Client: The site has a glycine at the start of a loop, just past the end of a helix, with no side chain to offer an antibody. The target is a helix-turn-helix domain-containing protein from Lactococcus, possibly just one domain of it.

Its sequence is: MNDLFYHRLKELVESSGKSANQIERELGYPRNSLNNYKLGGEPSGTRLIGLSEYFNVSPKYLMGIIDQPNDSAAINLFKTLTQE

The starting antibody Fv is: VH: QVQLQQSDAELVKPGASVKISCKASGYDFVDYLTHWAKQKPEQGLEWIGYIRAKNGETKYNEKFKGKATLTADKSSSTAYMQLNSLTSEDSAVYFCKRGRYAHWGQGTTLTVSS VL: DIQMTQSPASLSVSVGETVTITCRASENIDDDLAWYQQKQGKSPQLLVYAADILEDGVPSRFSGSGSGTQYSLKINSLQSEDFGSYYCQHDYDYPWTFGGGTRLEIK

How do the two meet?

Consultant: All structures and effects on binding here are a model's predictions, untested by any assay. Numbering is sequential along each chain. The heavy chain covers the target's Glu14 through Ser19, including that glycine, Gly17. The light chain reaches from Ser19 to Lys38, meeting the target's Arg25 and Arg31 on the way. Each round is compared with the parent sequence, the best design so far.

Client: Does mutating heavy-chain Leu33 to Val retain, exceed or fall short of the parent's binding?

Consultant: It is predicted to fall short. This CDR-H1 leucine rests against the target's Gly17. Valine is shorter, but the variant has no reliable pose, so the cause is unclear.

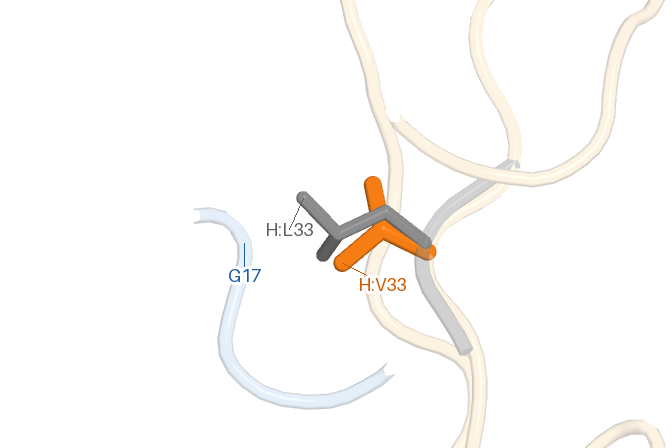
Heavy-chain Leu33 to Val, overlaid on the parent's pose near Gly17, with the old side chain gray, the new one orange and the target blue. Each close-up shows one of several predicted models, with close polar atoms joined by dashes; some don't hold up in repeat predictions, and the text doesn't count them.

Client: Are heavy-chain Asp31 to Asn, heavy-chain Arg100 to Tyr and light-chain Asp56 to Tyr together likely to strengthen binding?

Consultant: No, they probably weaken it. In the parent, Asp31 grazes the target's Ser15, Arg100 hydrogen-bonds to the target's Gly17 backbone, and Asp56 forms a salt bridge with the target's Lys38. All three charges go, and the model cannot place the variant confidently. No single mutation can be blamed.

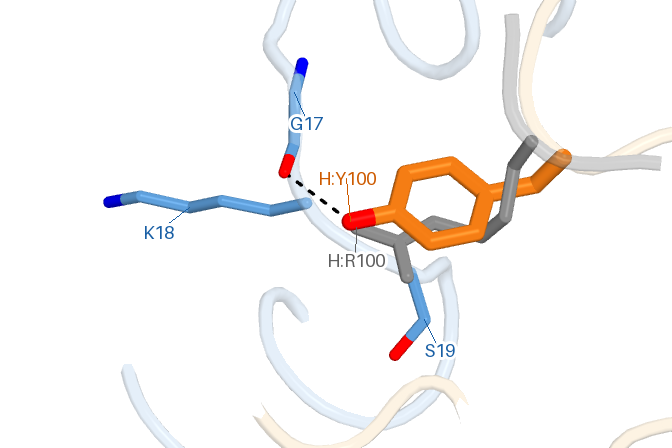
Heavy-chain Arg100 to Tyr, with target residues Gly17, Lys18 and Ser19.

Client: Does heavy-chain Arg100 to Thr alone help or hurt?

Consultant: It hurts, in the prediction. Besides its backbone bond, this CDR-H3 arginine lies along the target's Lys18 and Ser19. Threonine presumably lacks the reach for either job, though no dependable pose confirms that.

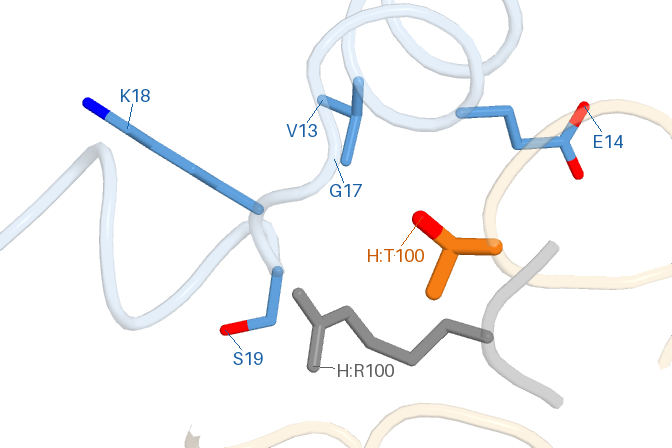
Heavy-chain Arg100 to Thr, with target residues Val13, Glu14 and Gly17 through Ser19.

Client: Should light-chain Asp31 to Tyr be considered a downgrade?

Consultant: No, it is a large predicted upgrade and enters the parent sequence. This CDR-L1 position keeps its backbone hydrogen bond to the target's Asn21 and still packs against the target's Arg31. The salt bridge to that arginine goes, as does light-chain Asp32's bond to the target's Ser19. An aromatic ring may suit arginine's flat, charged end better than an exposed ion pair does, but the contacts alone don't explain so large a gain.

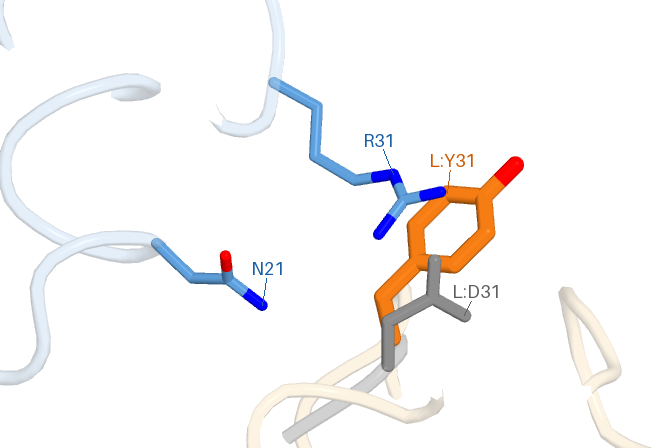
Light-chain Asp31 to Tyr, with target residues Asn21 and Arg31.

Client: How does heavy-chain Leu33 to Thr compare with the new parent?

Consultant: It roughly retains the predicted binding, so the parent stays. Threonine makes no lasting target contact, suggesting that leucine's packing on the target's Gly17 is dispensable. Similarly sized valine fares worse, though on a different parent, so size alone is a poor explanation.

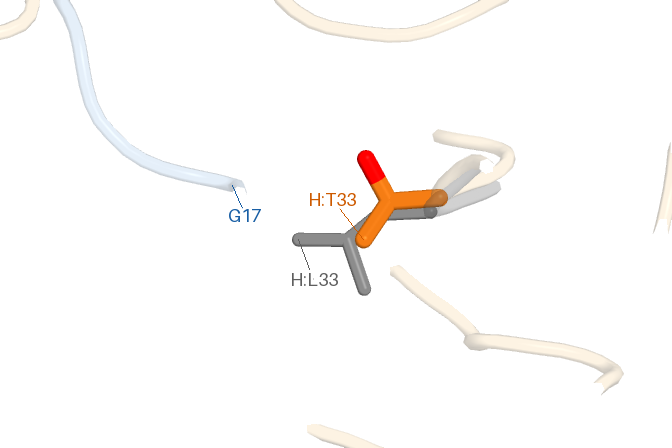
Heavy-chain Leu33 to Thr, with target residue Gly17.

Client: Is heavy-chain Arg100 to Ser likely to strengthen binding?

Consultant: No, it probably weakens it. Serine holds none of arginine's contacts with the target's loop, nor the bond arginine makes in this parent to the target's Gln22. Heavy-chain Arg52 also loses a bond to the target's Ser16 backbone. Heavy-chain Tyr101 gains packing on the target's Glu14, and light-chain Asp32 gains contacts with the target's Ser19 and Asn21, apparently without compensating.

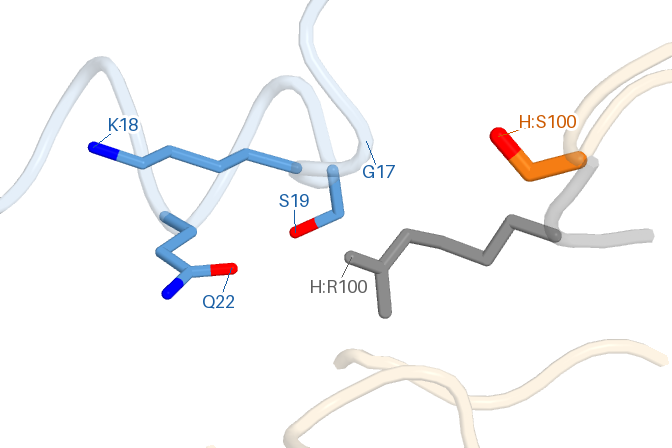
Heavy-chain Arg100 to Ser, with target residues Gly17, Lys18, Ser19 and Gln22.

Client: Does light-chain Tyr92 to Asp help or hurt?

Consultant: It is expected to hurt. Either residue at this CDR-L3 position only brushes the target's Gln22 and Arg25, so the added negative charge finds no salt bridge. Meanwhile, light-chain Asp30 loses its backbone bond to that arginine. The tyrosine may support the neighboring loop.

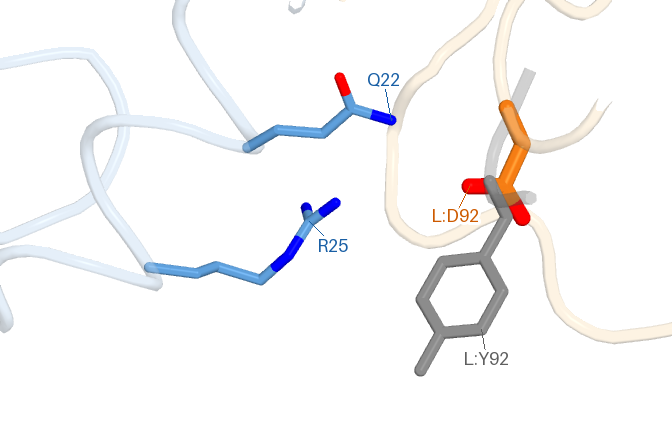
Light-chain Tyr92 to Asp, with target residues Gln22 and Arg25.

Client: Would heavy-chain Leu33 to Pro be a downgrade?

Consultant: No, the model makes it essentially a lateral move, and leucine stays. Proline only skims the target's Ser15 and Gly17. Again, close packing here seems optional.

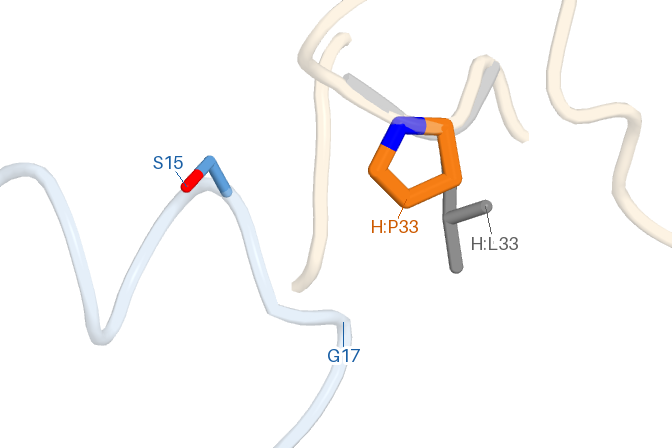
Heavy-chain Leu33 to Pro, with target residues Ser15 and Gly17.

Client: Does light-chain Asp30 to Gly retain, exceed or fall short of the parent's binding?

Consultant: It falls short, by prediction. Glycine keeps the backbone bond to the target's Arg25 but gives up the packing and salt bridge, so the acidic side chain probably matters. Glycine may also loosen CDR-L1. Elsewhere, light-chain Ile53 stops packing against the target's Asn32.

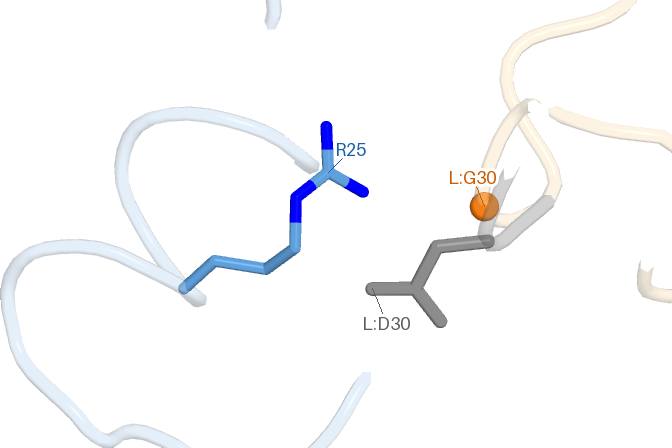
Light-chain Asp30 to Gly, with target residue Arg25.

Client: Are heavy-chain Leu33 to Ile, light-chain Asp52 to Gly and light-chain Tyr92 to Arg likely to strengthen binding together?

Consultant: No, they probably weaken it greatly, and no trustworthy pose emerges. In the parent, Asp52 in CDR-L2 pairs with the target's Arg31. Removing that acid while placing a positive charge near the target's Arg25 could spoil the charge match, but the three effects cannot be separated.

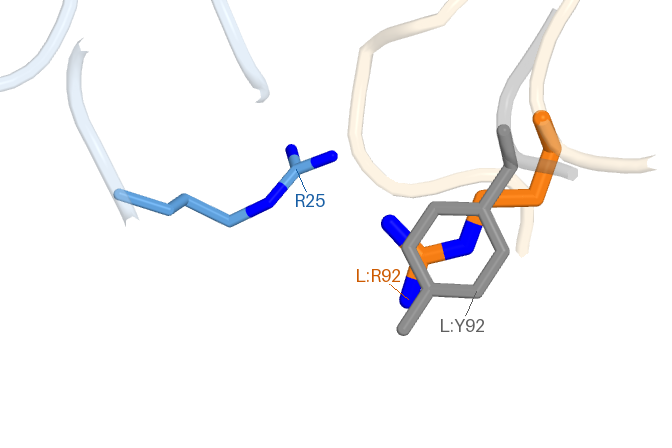
Light-chain Tyr92 to Arg, with target residue Arg25.

Client: Do Asp32 to Thr, Asp52 to Asn and Tyr94 to Thr, all light-chain, help or hurt?

Consultant: They hurt badly in the model, leaving the pose uncertain. The parent's Asp32 bonds to the target's Asn21 and pairs with its Arg25, while Tyr94 hardly reaches the target's Gly17. With Asp52 also neutralized, both target arginines lose an acidic partner, a plausible but unisolated cause.

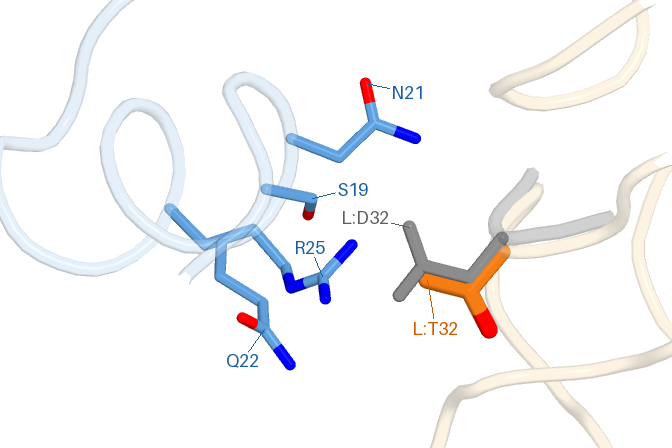
Light-chain Asp32 to Thr, overlaid on the parent's pose, with target residues Ser19, Asn21, Gln22 and Arg25.

Client: Should heavy-chain Leu33 to His count as a downgrade?

Consultant: No, it is a predicted upgrade and joins the parent sequence. Yet histidine only lightly touches the target's Ser16 and Gly17, and heavy-chain Arg52 loses its bond to the target's Ser16 backbone. The contacts don't account for the improvement.

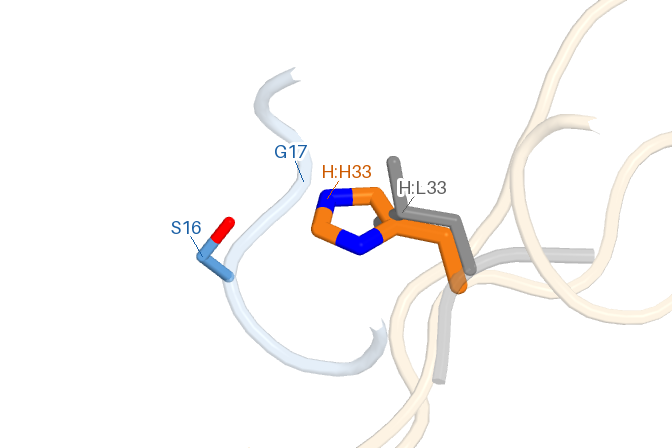
Heavy-chain Leu33 to His, with target residues Ser16 and Gly17.

Client: Where does light-chain Tyr49 to Trp stand against that parent?

Consultant: It retains about the same predicted binding and is not adopted. This framework tyrosine now scarcely meets the target's Asn35, whereas the larger tryptophan packs against it. Light-chain Asp32 gains a bond to the target's Ser19 and packing on its Asn21, but light-chain Asp30 loses packing on the target's Arg25. These shifts may cancel out.

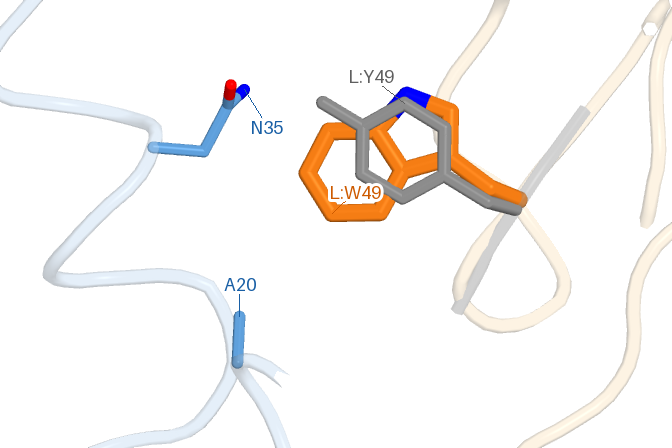
Light-chain Tyr49 to Trp, with target residues Ala20 and Asn35.

Client: Is combining light-chain Tyr49 to Trp with light-chain Ile53 to Gln and heavy-chain Asp31 to Thr likely to strengthen binding?

Consultant: Yes, the model expects so, and all three are carried forward. Trp49 packs as before, and light-chain Asp32 makes the same gains. Gln53 keeps isoleucine's packing on the target's Asn32 and trades packing on its Asn35 for a hydrogen bond, a natural match between amides. Thr31, like the aspartate, just grazes the target's Ser15. Tryptophan alone is neutral, so the gain seems to need at least one of the others, but neither is tried separately.

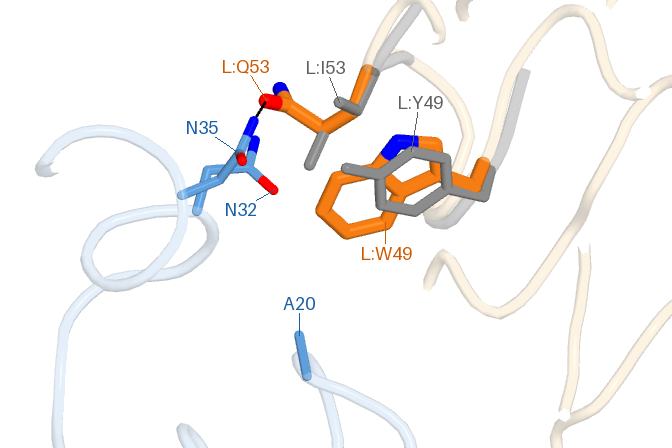
Light-chain Ile53 to Gln and Tyr49 to Trp, with target residues Ala20, Asn32 and Asn35.

Client: Does heavy-chain Arg100 to Ala help or hurt?

Consultant: It hurts predicted binding severely. Arginine here bonds to the backbone of the target's Gly17 and Lys18 and lies against its Lys18 and Ser19, while alanine keeps no stable contact. As with threonine and serine, a short side chain apparently cannot replace a long hydrogen-bond donor.

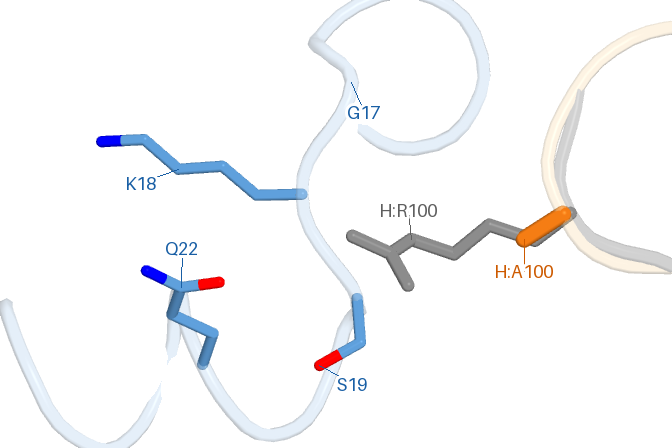
Heavy-chain Arg100 to Ala, with target residues Gly17, Lys18, Ser19 and Gln22.

Client: Would heavy-chain Tyr32 to Asn be a downgrade?

Consultant: Yes, a predicted downgrade. This CDR-H1 tyrosine spans the target's Glu11, Glu14 and Ser15 and hydrogen-bonds to Glu11. Asparagine keeps only the packing on Ser15. Heavy-chain Arg100 also loses its bond to the target's Lys18 backbone. Heavy-chain Arg98 gains a salt bridge to the target's Glu11, which seemingly cannot replace the ring's coverage of the helix.

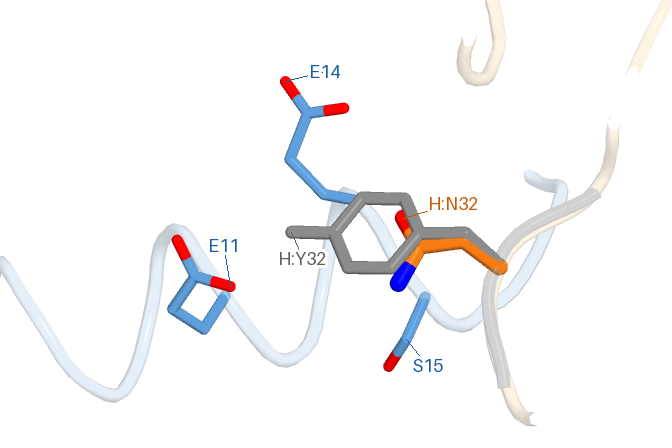
Heavy-chain Tyr32 to Asn, with target residues Glu11, Glu14 and Ser15.

Client: Does heavy-chain Asp28 to Asn retain, exceed or fall short of the parent's binding?

Consultant: It is expected to retain it, and the parent stands. Removing a negative charge near the target's Glu11 could ease repulsion, but both residues are probably too peripheral for that to matter, as each makes only slight contact.

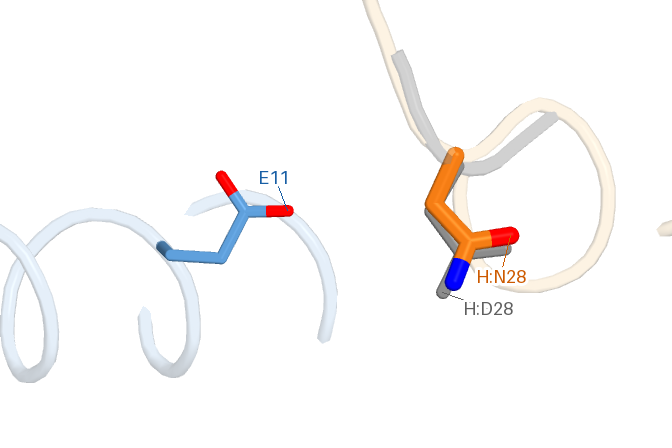
Heavy-chain Asp28 to Asn, with target residue Glu11.

Client: Are heavy-chain Arg52 to Ser, heavy-chain Arg98 to Ile and light-chain Asp32 to Gln likely to strengthen binding?

Consultant: No, they probably weaken it sharply, and the model finds no convincing pose. In the parent, Arg52 bonds to the target's Ser15 backbone, Arg98 pairs with the target's Glu14, and Asp32 engages the target's Ser19, Asn21 and Arg25. Changing them together threatens both chains' footholds, so their individual importance is unresolved.

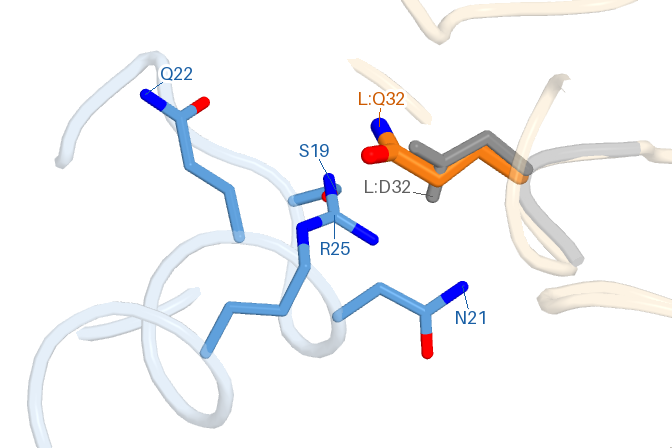
Light-chain Asp32 to Gln, overlaid on the parent's pose, with target residues Ser19, Asn21, Gln22 and Arg25.

Client: Which design comes out best overall?

Consultant: The one with heavy-chain Thr31 and His33 and light-chain Tyr31, Trp49 and Gln53. It is predicted to bind far better than the start, with a confidently modelled interface.

Its sequence is: VH: QVQLQQSDAELVKPGASVKISCKASGYDFVTYHTHWAKQKPEQGLEWIGYIRAKNGETKYNEKFKGKATLTADKSSSTAYMQLNSLTSEDSAVYFCKRGRYAHWGQGTTLTVSS VL: DIQMTQSPASLSVSVGETVTITCRASENIDYDLAWYQQKQGKSPQLLVWAADQLEDGVPSRFSGSGSGTQYSLKINSLQSEDFGSYYCQHDYDYPWTFGGGTRLEIK

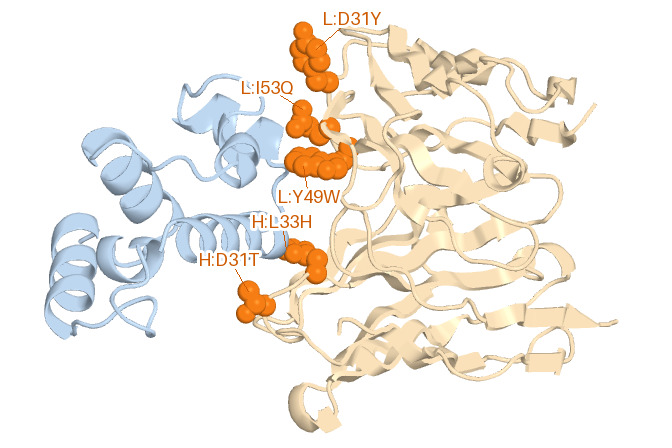
The final complex, with the target pale blue, the antibody pale orange and the side chains that differ from the start as orange spheres.

Client: So what does this target want from a binder?

Consultant: On the heavy chain, the predictions favor Arg100 reaching the backbone of the target's glycine loop, and Tyr32 covering the preceding helix. Histidine is preferred at heavy-chain position 33, for unclear reasons. On the light chain, they favor tyrosine at 31 against the target's Arg31 and aspartate at 30 against its Arg25. Light-chain Trp49 and Gln53 suit the target's asparagines, though their benefit appears only in a combination.

Heavy-chain Arg52 and Arg98 and light-chain Asp32, Asp52 and Asp56 supply further hydrogen bonds and salt bridges, but the evidence for keeping them comes from grouped mutations. The predictions argue against shortening heavy-chain Arg100 or Tyr32, replacing light-chain Tyr92 with an acid, or stripping several charged contacts at once.